Researcher: The target is a Chryseobacterium NADPH-dependent FMN reductase: MYDDLSALPHFDTSLTDRDTPDEVLNIREKIEHSAGVLFSTPEYIFSIPSRLKNLLEWCVSTTVFSGKQVAVITASADGEKGHEELVMILKTLGATIEHQHQLLIKGIKGRFKDGLLENNTFARVSTLITDFESVVSHN

The starting antibody Fv is: VH: QVQLQQPGAELVKPGASVKLSCKASGYTFPAYLDHWVKQRPGHGLEWIGEIFLEYGVANYNEKIQKKATLTADKSSSTAFMQLSSLTSEDSAVYYCARFVYSLGEYVWGAGTTVTVSS VL: DILLTQSPAILSVSPGERVSFSCRASQSVIYNLHWYQQRTNGSPRLLIKYGDQLVSGIPSRFSGSGSGTDFTLSINSVESEDIANYYCQQDQDAPLTFGSGTKLEIK

In silico complex, binder last:
């Protein structure tokens, strides 16, 4: 799991291929050596979070997502635009994303009953993760 | 090549219970999400609920009268639906369907025809 | 609940004609919309998954299109074996819901 995007500097086209910051090189290497990548993200202002967009911009000049197995979970009040944008960006970077490994959870705050995730949402998330782990382990 | 086997018919008396089975074969993948669907004669398809066989977690259609209890036997890859307090309105074909994640597709059983006879 | 409205209720066409089936969702299902054929006394048969992906083993005369709220199933040259009811189904959110169906008849 990689969940600290705040350490990445703002994208700079002059540094993407030379003198690249160590934090950027580190995450590119982790992606490159991974069997697959799962994105779990909210939506902000009809788009993906700025720190996630920044990560993706640092990867444009690379092949780290080329042919990479990817799953996407978007959890937000609505999230449709950010979900569609993230999938489009990752496919443009060359990622392999099957429809069954994409999940948009609308109304995420209302999906909890008595502090627990409701059964239908739990089932959707759990089966996606289980299948994705199997797919990436097979590869 | 996943196949779901359901008994063809069940004849039951009003007020009784019946337990329907849905046995999977030709598939050994560890995670299954099985759905149950009701179809009354001359009517469309109505989702009853689902069960995640790995954990035995069931989710039901809250908009309809709860007549069903879903259980599973993970070791035999079999899902069960018990229907209770049966009336003539419960006479229907009951399908199971499995979402096979490796295919991204639903596979359906042939259905069990339940007849509640007066 | 996401309501799926299918229209028309009955399509009556001649062999070889192109026919289209409409499914409209009450809210966006993105691409989580699937099409089934059900012949008399048969179980549902998956034709199209995720709006536009033809299922393996289904004849190429079947196709699907659409996303969001408006979806179409098409048969480009209807054959007599296509006499059936056709249903759309969404799995974007629980409860899973089905349209009321469109019956295809051959003149």
């Amino acid at each position: 799991m990689y969940d600290d995007l705040s350490a990445l500097p703002h994208f700079d086209t002059s540094l993407t291929d030379r003198d690249t910051p160590d934090e950027v090189l580190n995450i590119r290497e982790k992606i490159e050596h991974s069997a697959g990548v799962l994105f779990s993200t909210p939506e902000y202002i009809f788009s993906i979070p700025s720190r996630l967009k920044n990560l993706l911009e640092w990867c444009v000049s690379t092949t780290v997502f080329s042919g990479k197995q990817v799953a996407v979970i978007t959890a937000s009040a609505d999230g449709e635009k950010g979900h569609e944008e993230l999938v489009m960006i990752l496919k443009t970077l060359g990622a392999t994303i099957e429809h069954q490994h994409q999940l948009l959870i609308k109304g995420i705050k209302g999906r909890f009953k008595d502090g627990l995730l409701e059964n239908n949402t739990f089932a959707r998330v759990s089966t996606l993760i289980t299948d994705f782990e199997s797919v990436v382990s097979h590869n | 090549q996943v196949q779901l086997q359901q008994p063809g018919a069940e004849l039951v008396k009003p007020g009784a219970s019946v337990k329907l089975s849905c046995k999977a074969s030709g598939y050994t993948f560890p995670a299954y999400l099985d759905h149950w669907v009701k179809q009354r004669p001359g009517h469309g398809l109505e989702w009853i609920g689902e069960i995640f066989l790995e954990y035995g977690v069931a989710n039901y259609n809250e908009k309809i009268q709860k007549k069903a209890t879903l259980t599973a036997d993970k070791s035999s890859s079999t899902a069960f639906m018990q229907l209770s307090s049966l009336t003539s309105e419960d006479s229907a074909v009951y399908y199971c369907a499995r979402f096979v994640y490796s295919l991204g597709e639903y596979v359906w059983g042939a259905g069990t025809t339940v007849t509640v006879s007066s | 609940d996401i309501l799926l409205t299918q229209s028309p209720a009955i399509l009556s066409v001649s062999p070889g004609e192109r026919v289209s089936f409409s499914c409209r969702a009450s809210q966006s299902v993105i691409y989580n919309l699937h099409w089934y054929q059900q012949r008399t006394n048969g179980s549902p048969r998956l034709l199209i998954k995720y709006g536009d992906q033809l299922v393996s083993g289904i004849p190429s005369r079947f196709s699907g299109s659409g996303s969001g709220t408006d979806f179409t199933l098409s048969i480009n040259s209807v054959e007599s074996e296509d006499i059936a009811n056709y249903y759309c189904q969404q799995d974007q959110d629980a409860p899973l819901t089905f349209g009321s169906g469109t019956k295809l008849e051959i003149k």

Where does it sit?

Modeller: Every structure and binding verdict here is computed, not measured. Numbering is sequential along each chain; HC and LC mark the antibody's heavy and light chains, and unprefixed residues are the target's. HC loops cover the largely helical stretch from Asn119 to Ser134, while LC loops reach Glu80, His99, Leu104 and Arg111.

Researcher: Are HC E50V and Y55W worth keeping?

Modeller: No, predicted binding declines sharply. HC Glu50 forms a salt bridge with Arg124, and HC Tyr55 rests against Phe122. Valine cannot pair charges and tryptophan needs more room, but with no reliable pose, either explanation is conjecture.

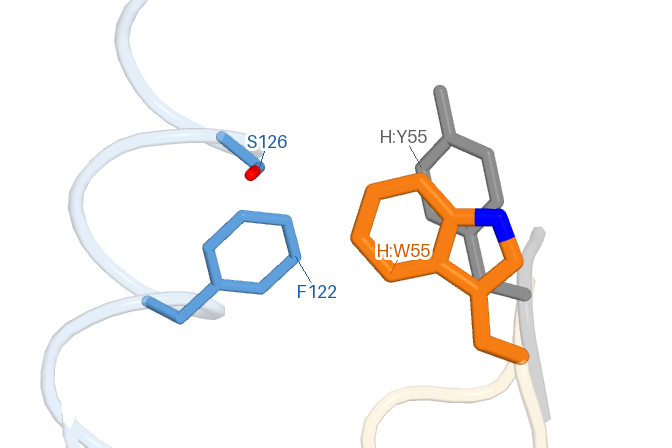
HC Y55W near target Phe122 and Ser126, with the old side chain gray, the new orange and target residues blue. Only one of the repeated predictions is pictured each time, with dashes for its possible hydrogen bonds; the text follows the consensus of the predictions, so the two can differ.

Researcher: Would LC Y31L and Y50N tighten or loosen the grip?

Modeller: Tighten it, in the model. Both tyrosines lie against His99, and LC Tyr31 hydrogen-bonds to Gln102. Leucine only grazes His99, but asparagine's amide hydrogen-bonds to it. The pose shifts, bringing HC Phe52 against Arg124, so the gain may be partly indirect. This becomes the parent, the design we build on.

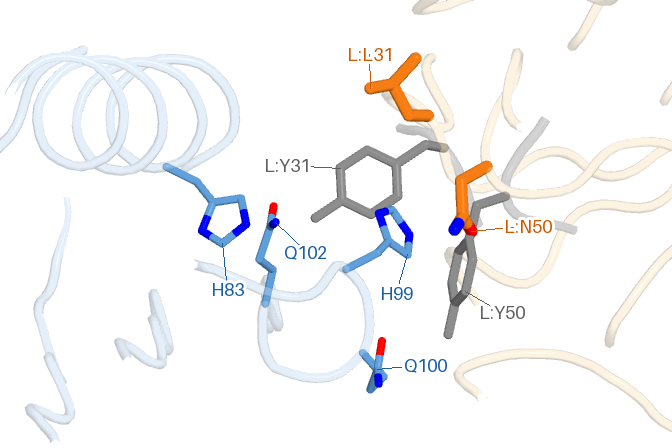
LC Y31L and Y50N near target His99, Gln100 and Gln102.

Researcher: Do HC E54R and LC N32S make a weaker binder?

Modeller: Yes, weaker by prediction. HC position 54 hardly reaches Thr130 with either charge. LC Asn32 hydrogen-bonds to His99, and the shorter serine loses that bond, a plausible cost.

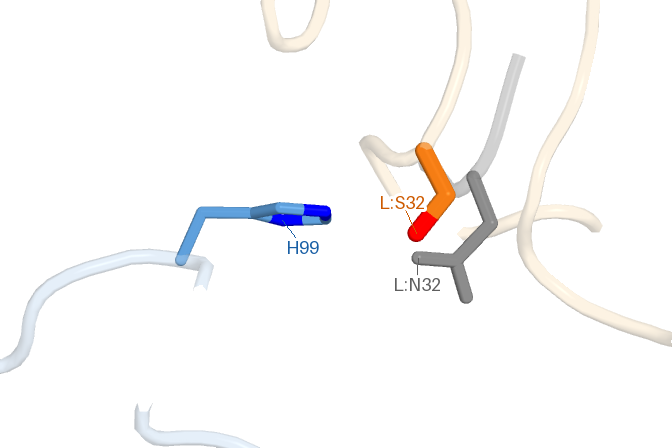
LC N32S beside target His99.

Researcher: Would HC F29S and Y101V be worth adopting?

Modeller: No, computed binding falls steeply. Serine gives up HC Phe29's packing on Thr130. HC Tyr101 lies across Thr127, Leu128 and Asp131, with a backbone hydrogen bond to Gln100; valine touches Gln100, Arg124 and Thr127 in a different pose. Losing both rings probably leaves the helix poorly covered.

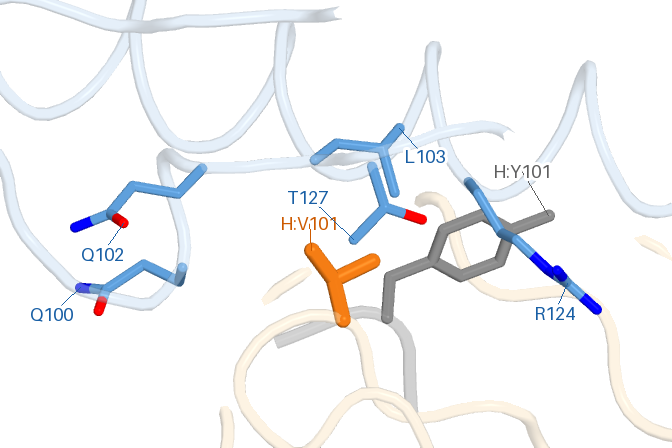
HC Y101V near target Gln100, Arg124 and Thr127, with the old binder overlaid on the new pose.

Researcher: Do HC E54K, V100P and Y101T with LC G51A tighten or loosen the hold?

Modeller: They are expected to loosen it. Threonine hydrogen-bonds to Asp131 but loses tyrosine's contacts with Gln100, Thr127 and Leu128 as the pose shifts. One polar bond may not replace a broad ring. The other positions make little or no contact, before or after.

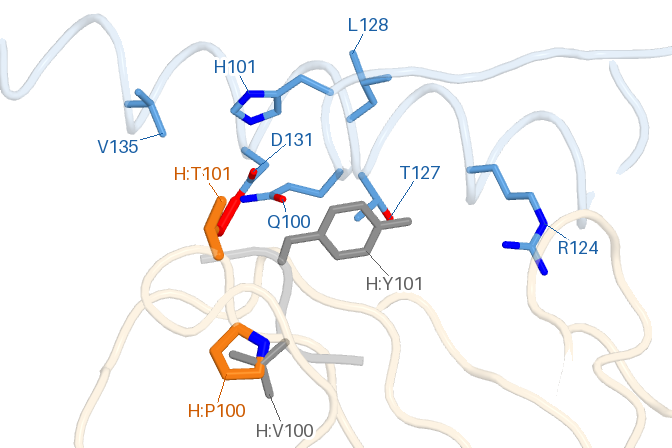
HC Y101T and V100P near target Gln100, Thr127, Leu128 and Asp131.

Researcher: Is binding weaker with HC Y55I and S102D?

Modeller: Yes, far weaker in the prediction. The parent's HC Tyr55 covers Ala123 and Ser126, and HC Ser102 sits near Asp131, which could repel an aspartate. No trustworthy pose emerges to check that against.

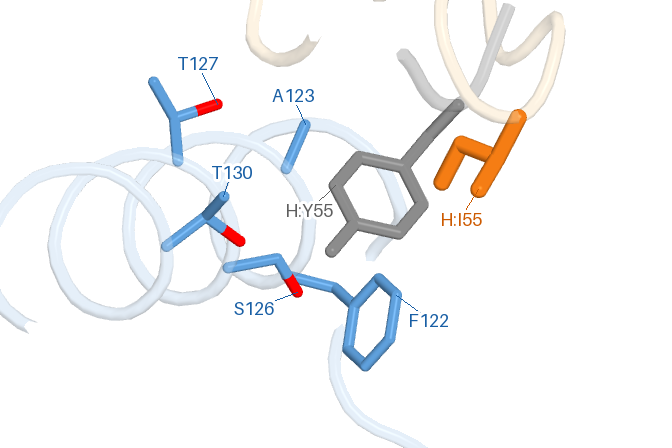
HC Y55I near target Ala123 and Ser126.

Researcher: Should we keep HC S102G with LC I30L, Q53K and A94G?

Modeller: Yes, predicted binding improves, making this the parent. HC Gly102 gains a backbone hydrogen bond to Asp131, perhaps because dropping the side chain lets the loop approach. LC Leu30 keeps isoleucine's contacts with Glu80, Glu84 and Leu104, and the other two make no lasting contact. The credit stays with the group.

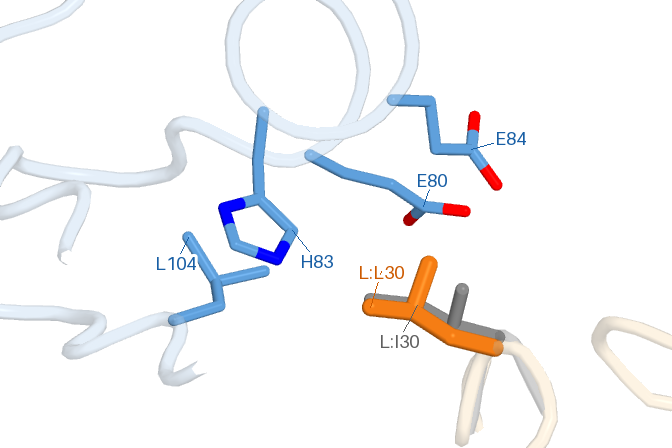
LC I30L among target Glu80, Glu84 and Leu104.

Researcher: Would HC F52Y with LC L30I, L31F and N50Y tighten or loosen things?

Modeller: Loosen them, the model says. HC Phe52 covers Ala123, Arg124 and Thr127; in a shifted pose, tyrosine instead hydrogen-bonds to Thr130 and Ser126's backbone. LC Ile30 retains only Leu104, LC Phe31 gains His99 and Gln102, and LC Tyr50 touches His99 without asparagine's hydrogen bond. The losses apparently outweigh the gains.

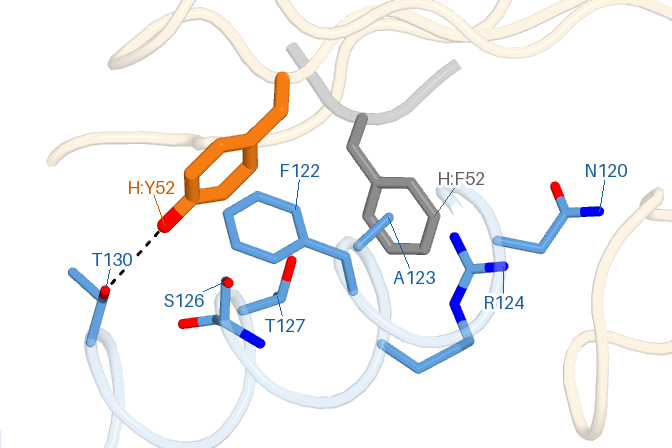
HC F52Y near target Ala123, Arg124, Ser126 and Thr130.

Researcher: Do HC A31P and LC L30Y weaken the binder?

Modeller: Yes, greatly, as modelled. HC Ala31 only brushes the helix, while LC Leu30 nestles among Glu80, Glu84 and Leu104. Proline could distort its loop, or tyrosine crowd that niche, but the pose is too uncertain to tell.

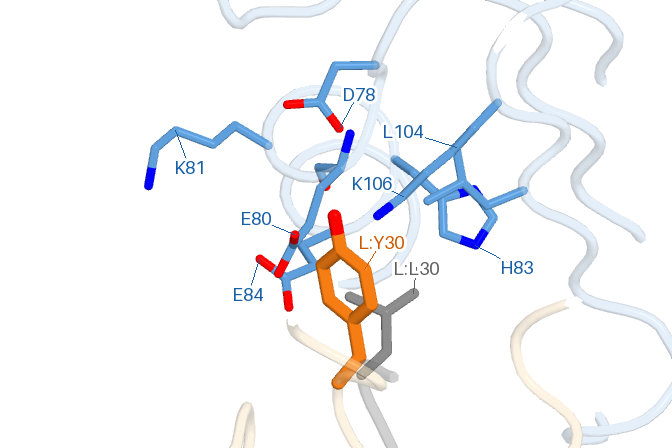
LC L30Y near target Glu80, Glu84 and Leu104, with the variant overlaid on the earlier pose.

Researcher: Are HC P30T, V57M, F99Y and Y101V worth taking on?

Modeller: No, computed binding declines. HC Tyr99 trades phenylalanine's Gln100 contact for Thr127 and a hydrogen bond to Asp131. HC Met57 adds Phe122, and HC Thr30 loses proline's faint contacts. With the pose shifted, HC Val101 keeps only Asp131, so the missing ring is again a suspect.

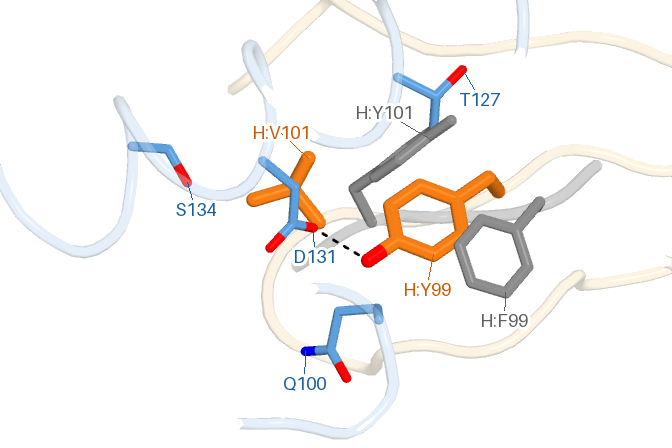
HC Y101V and F99Y near target Gln100, Thr127 and Asp131, with the old binder overlaid on the new pose.

Researcher: Would HC F52M and LC L30F tighten or loosen the grip?

Modeller: Loosen it considerably, by prediction. Methionine touches Phe122 and Ala123, abandoning the ring's contacts with Arg124 and Thr127. LC Phe30 adds His83 to leucine's partners, so extra contact is no guarantee. HC Tyr55 also leaves Ala123 and Ser126, suggesting a poorer fit along the helix.

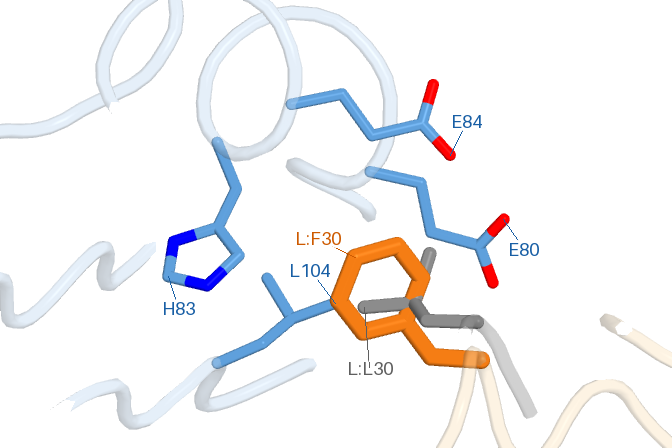
LC L30F among target Glu80, His83, Glu84 and Leu104.

Researcher: Do HC P30T, V57L, G102R and G104A weaken binding?

Modeller: Yes, they are predicted to. HC Arg102 loses glycine's backbone bond to Asp131 and finds no steady partner, despite its complementary charge. HC Leu57 swaps Asn119 and Ala123 for Phe122, and the other two positions are marginal. HC Glu50's salt bridge to Arg124 also disappears, which may contribute.

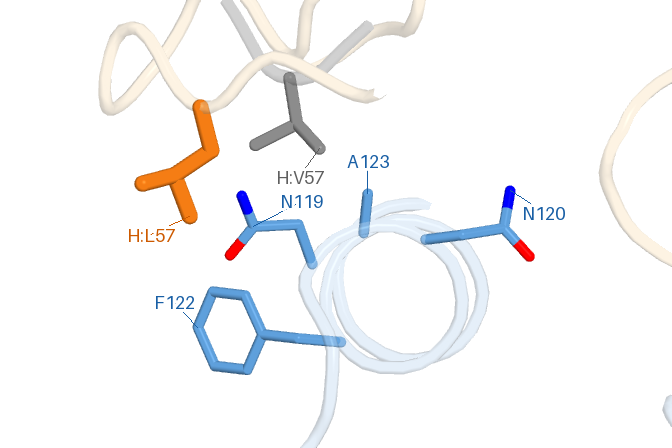
HC V57L near target Asn119, Phe122 and Ala123.

Researcher: Would HC F99Y and LC N50Y be worth keeping?

Modeller: Yes, modelled binding improves, and this becomes the parent. HC Tyr99 leaves Gln100 for Thr127 and hydrogen-bonds to Asp131, presumably through its added hydroxyl. LC Tyr50 gives up the His99 hydrogen bond but spans His99 and Gln100 in the shifted pose. Each substitution appears in an earlier losing round, so context seems to matter; here HC Tyr101 and Phe52 are both intact.

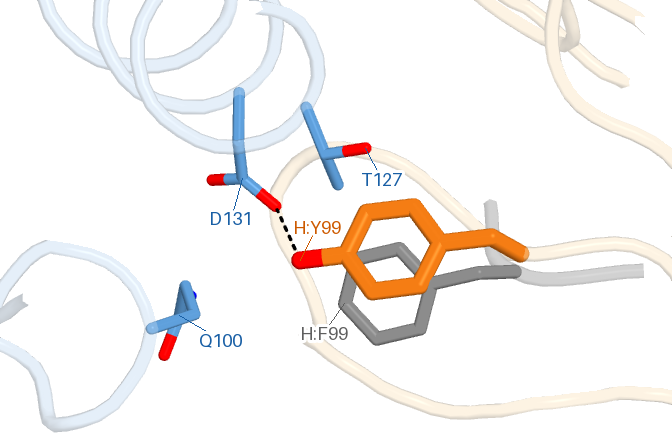
HC F99Y near target Gln100, Thr127 and Asp131, with the old binder overlaid on the new pose.

Researcher: Do LC L31V, D91G, G94V and P95T tighten or loosen the hold?

Modeller: Loosen it, in the prediction. All four original residues barely reach the target, and only LC Thr95 gains a firm contact, hydrogen-bonding to Arg124. LC Asp93 picks up Asn120, but HC Asn59 loses its packing and hydrogen bond there, possibly a poor exchange.

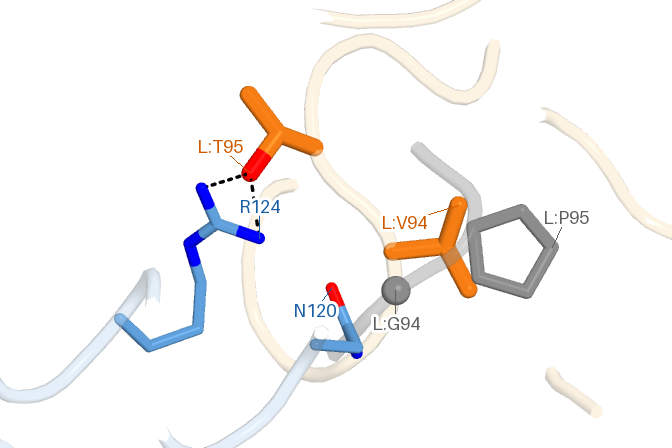
LC P95T and G94V near target Asn120 and Arg124, with the old binder overlaid on the new pose.

Researcher: Which design comes out best?

Modeller: The one carrying HC F99Y and S102G with LC I30L, Y31L, Q53K and A94G, and with LC Tyr50 restored. It is predicted to bind far better than the start, in a confident pose: VH: QVQLQQPGAELVKPGASVKLSCKASGYTFPAYLDHWVKQRPGHGLEWIGEIFLEYGVANYNEKIQKKATLTADKSSSTAFMQLSSLTSEDSAVYYCARYVYGLGEYVWGAGTTVTVSS VL: DILLTQSPAILSVSPGERVSFSCRASQSVLLNLHWYQQRTNGSPRLLIKYGDKLVSGIPSRFSGSGSGTDFTLSINSVESEDIANYYCQQDQDGPLTFGSGTKLEIK

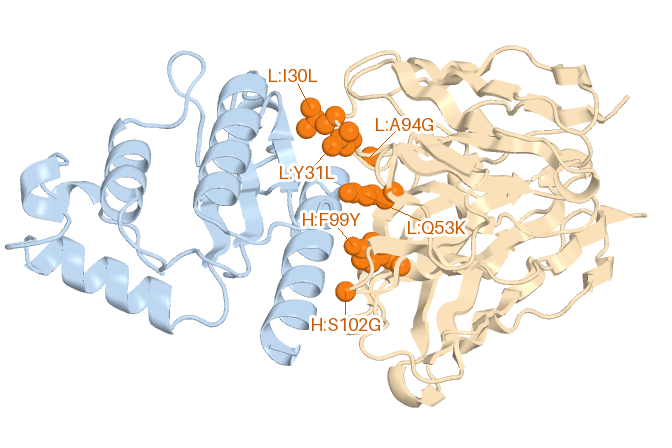
The final complex, with the target pale blue, the binder pale orange and side chains differing from the start as orange spheres.

Researcher: So what does this target want?

Modeller: The predictions favor aromatic coverage of the helix, with HC Phe52 on Ala123 and Ser126, and HC Tyr99 and Tyr101 on Thr127 and Asp131. They favor glycine at HC 102, whose backbone bonds to Gln100, Asp131 and Ser134. On the light chain, they favor LC Leu30 against Glu80 and Leu104, and LC Tyr50 over His99 and Gln100.

The best design also holds polar anchors: HC Glu50 to Arg124, LC Asp93 to Arg111, HC Asn59 to Asn120, and LC Gln92 to Leu104's backbone.

The predictions disfavor small residues at HC 101, charges at HC 102, rings at LC 30, and replacing HC Phe52 or Tyr55. Every round combines substitutions, so each preference is an inference.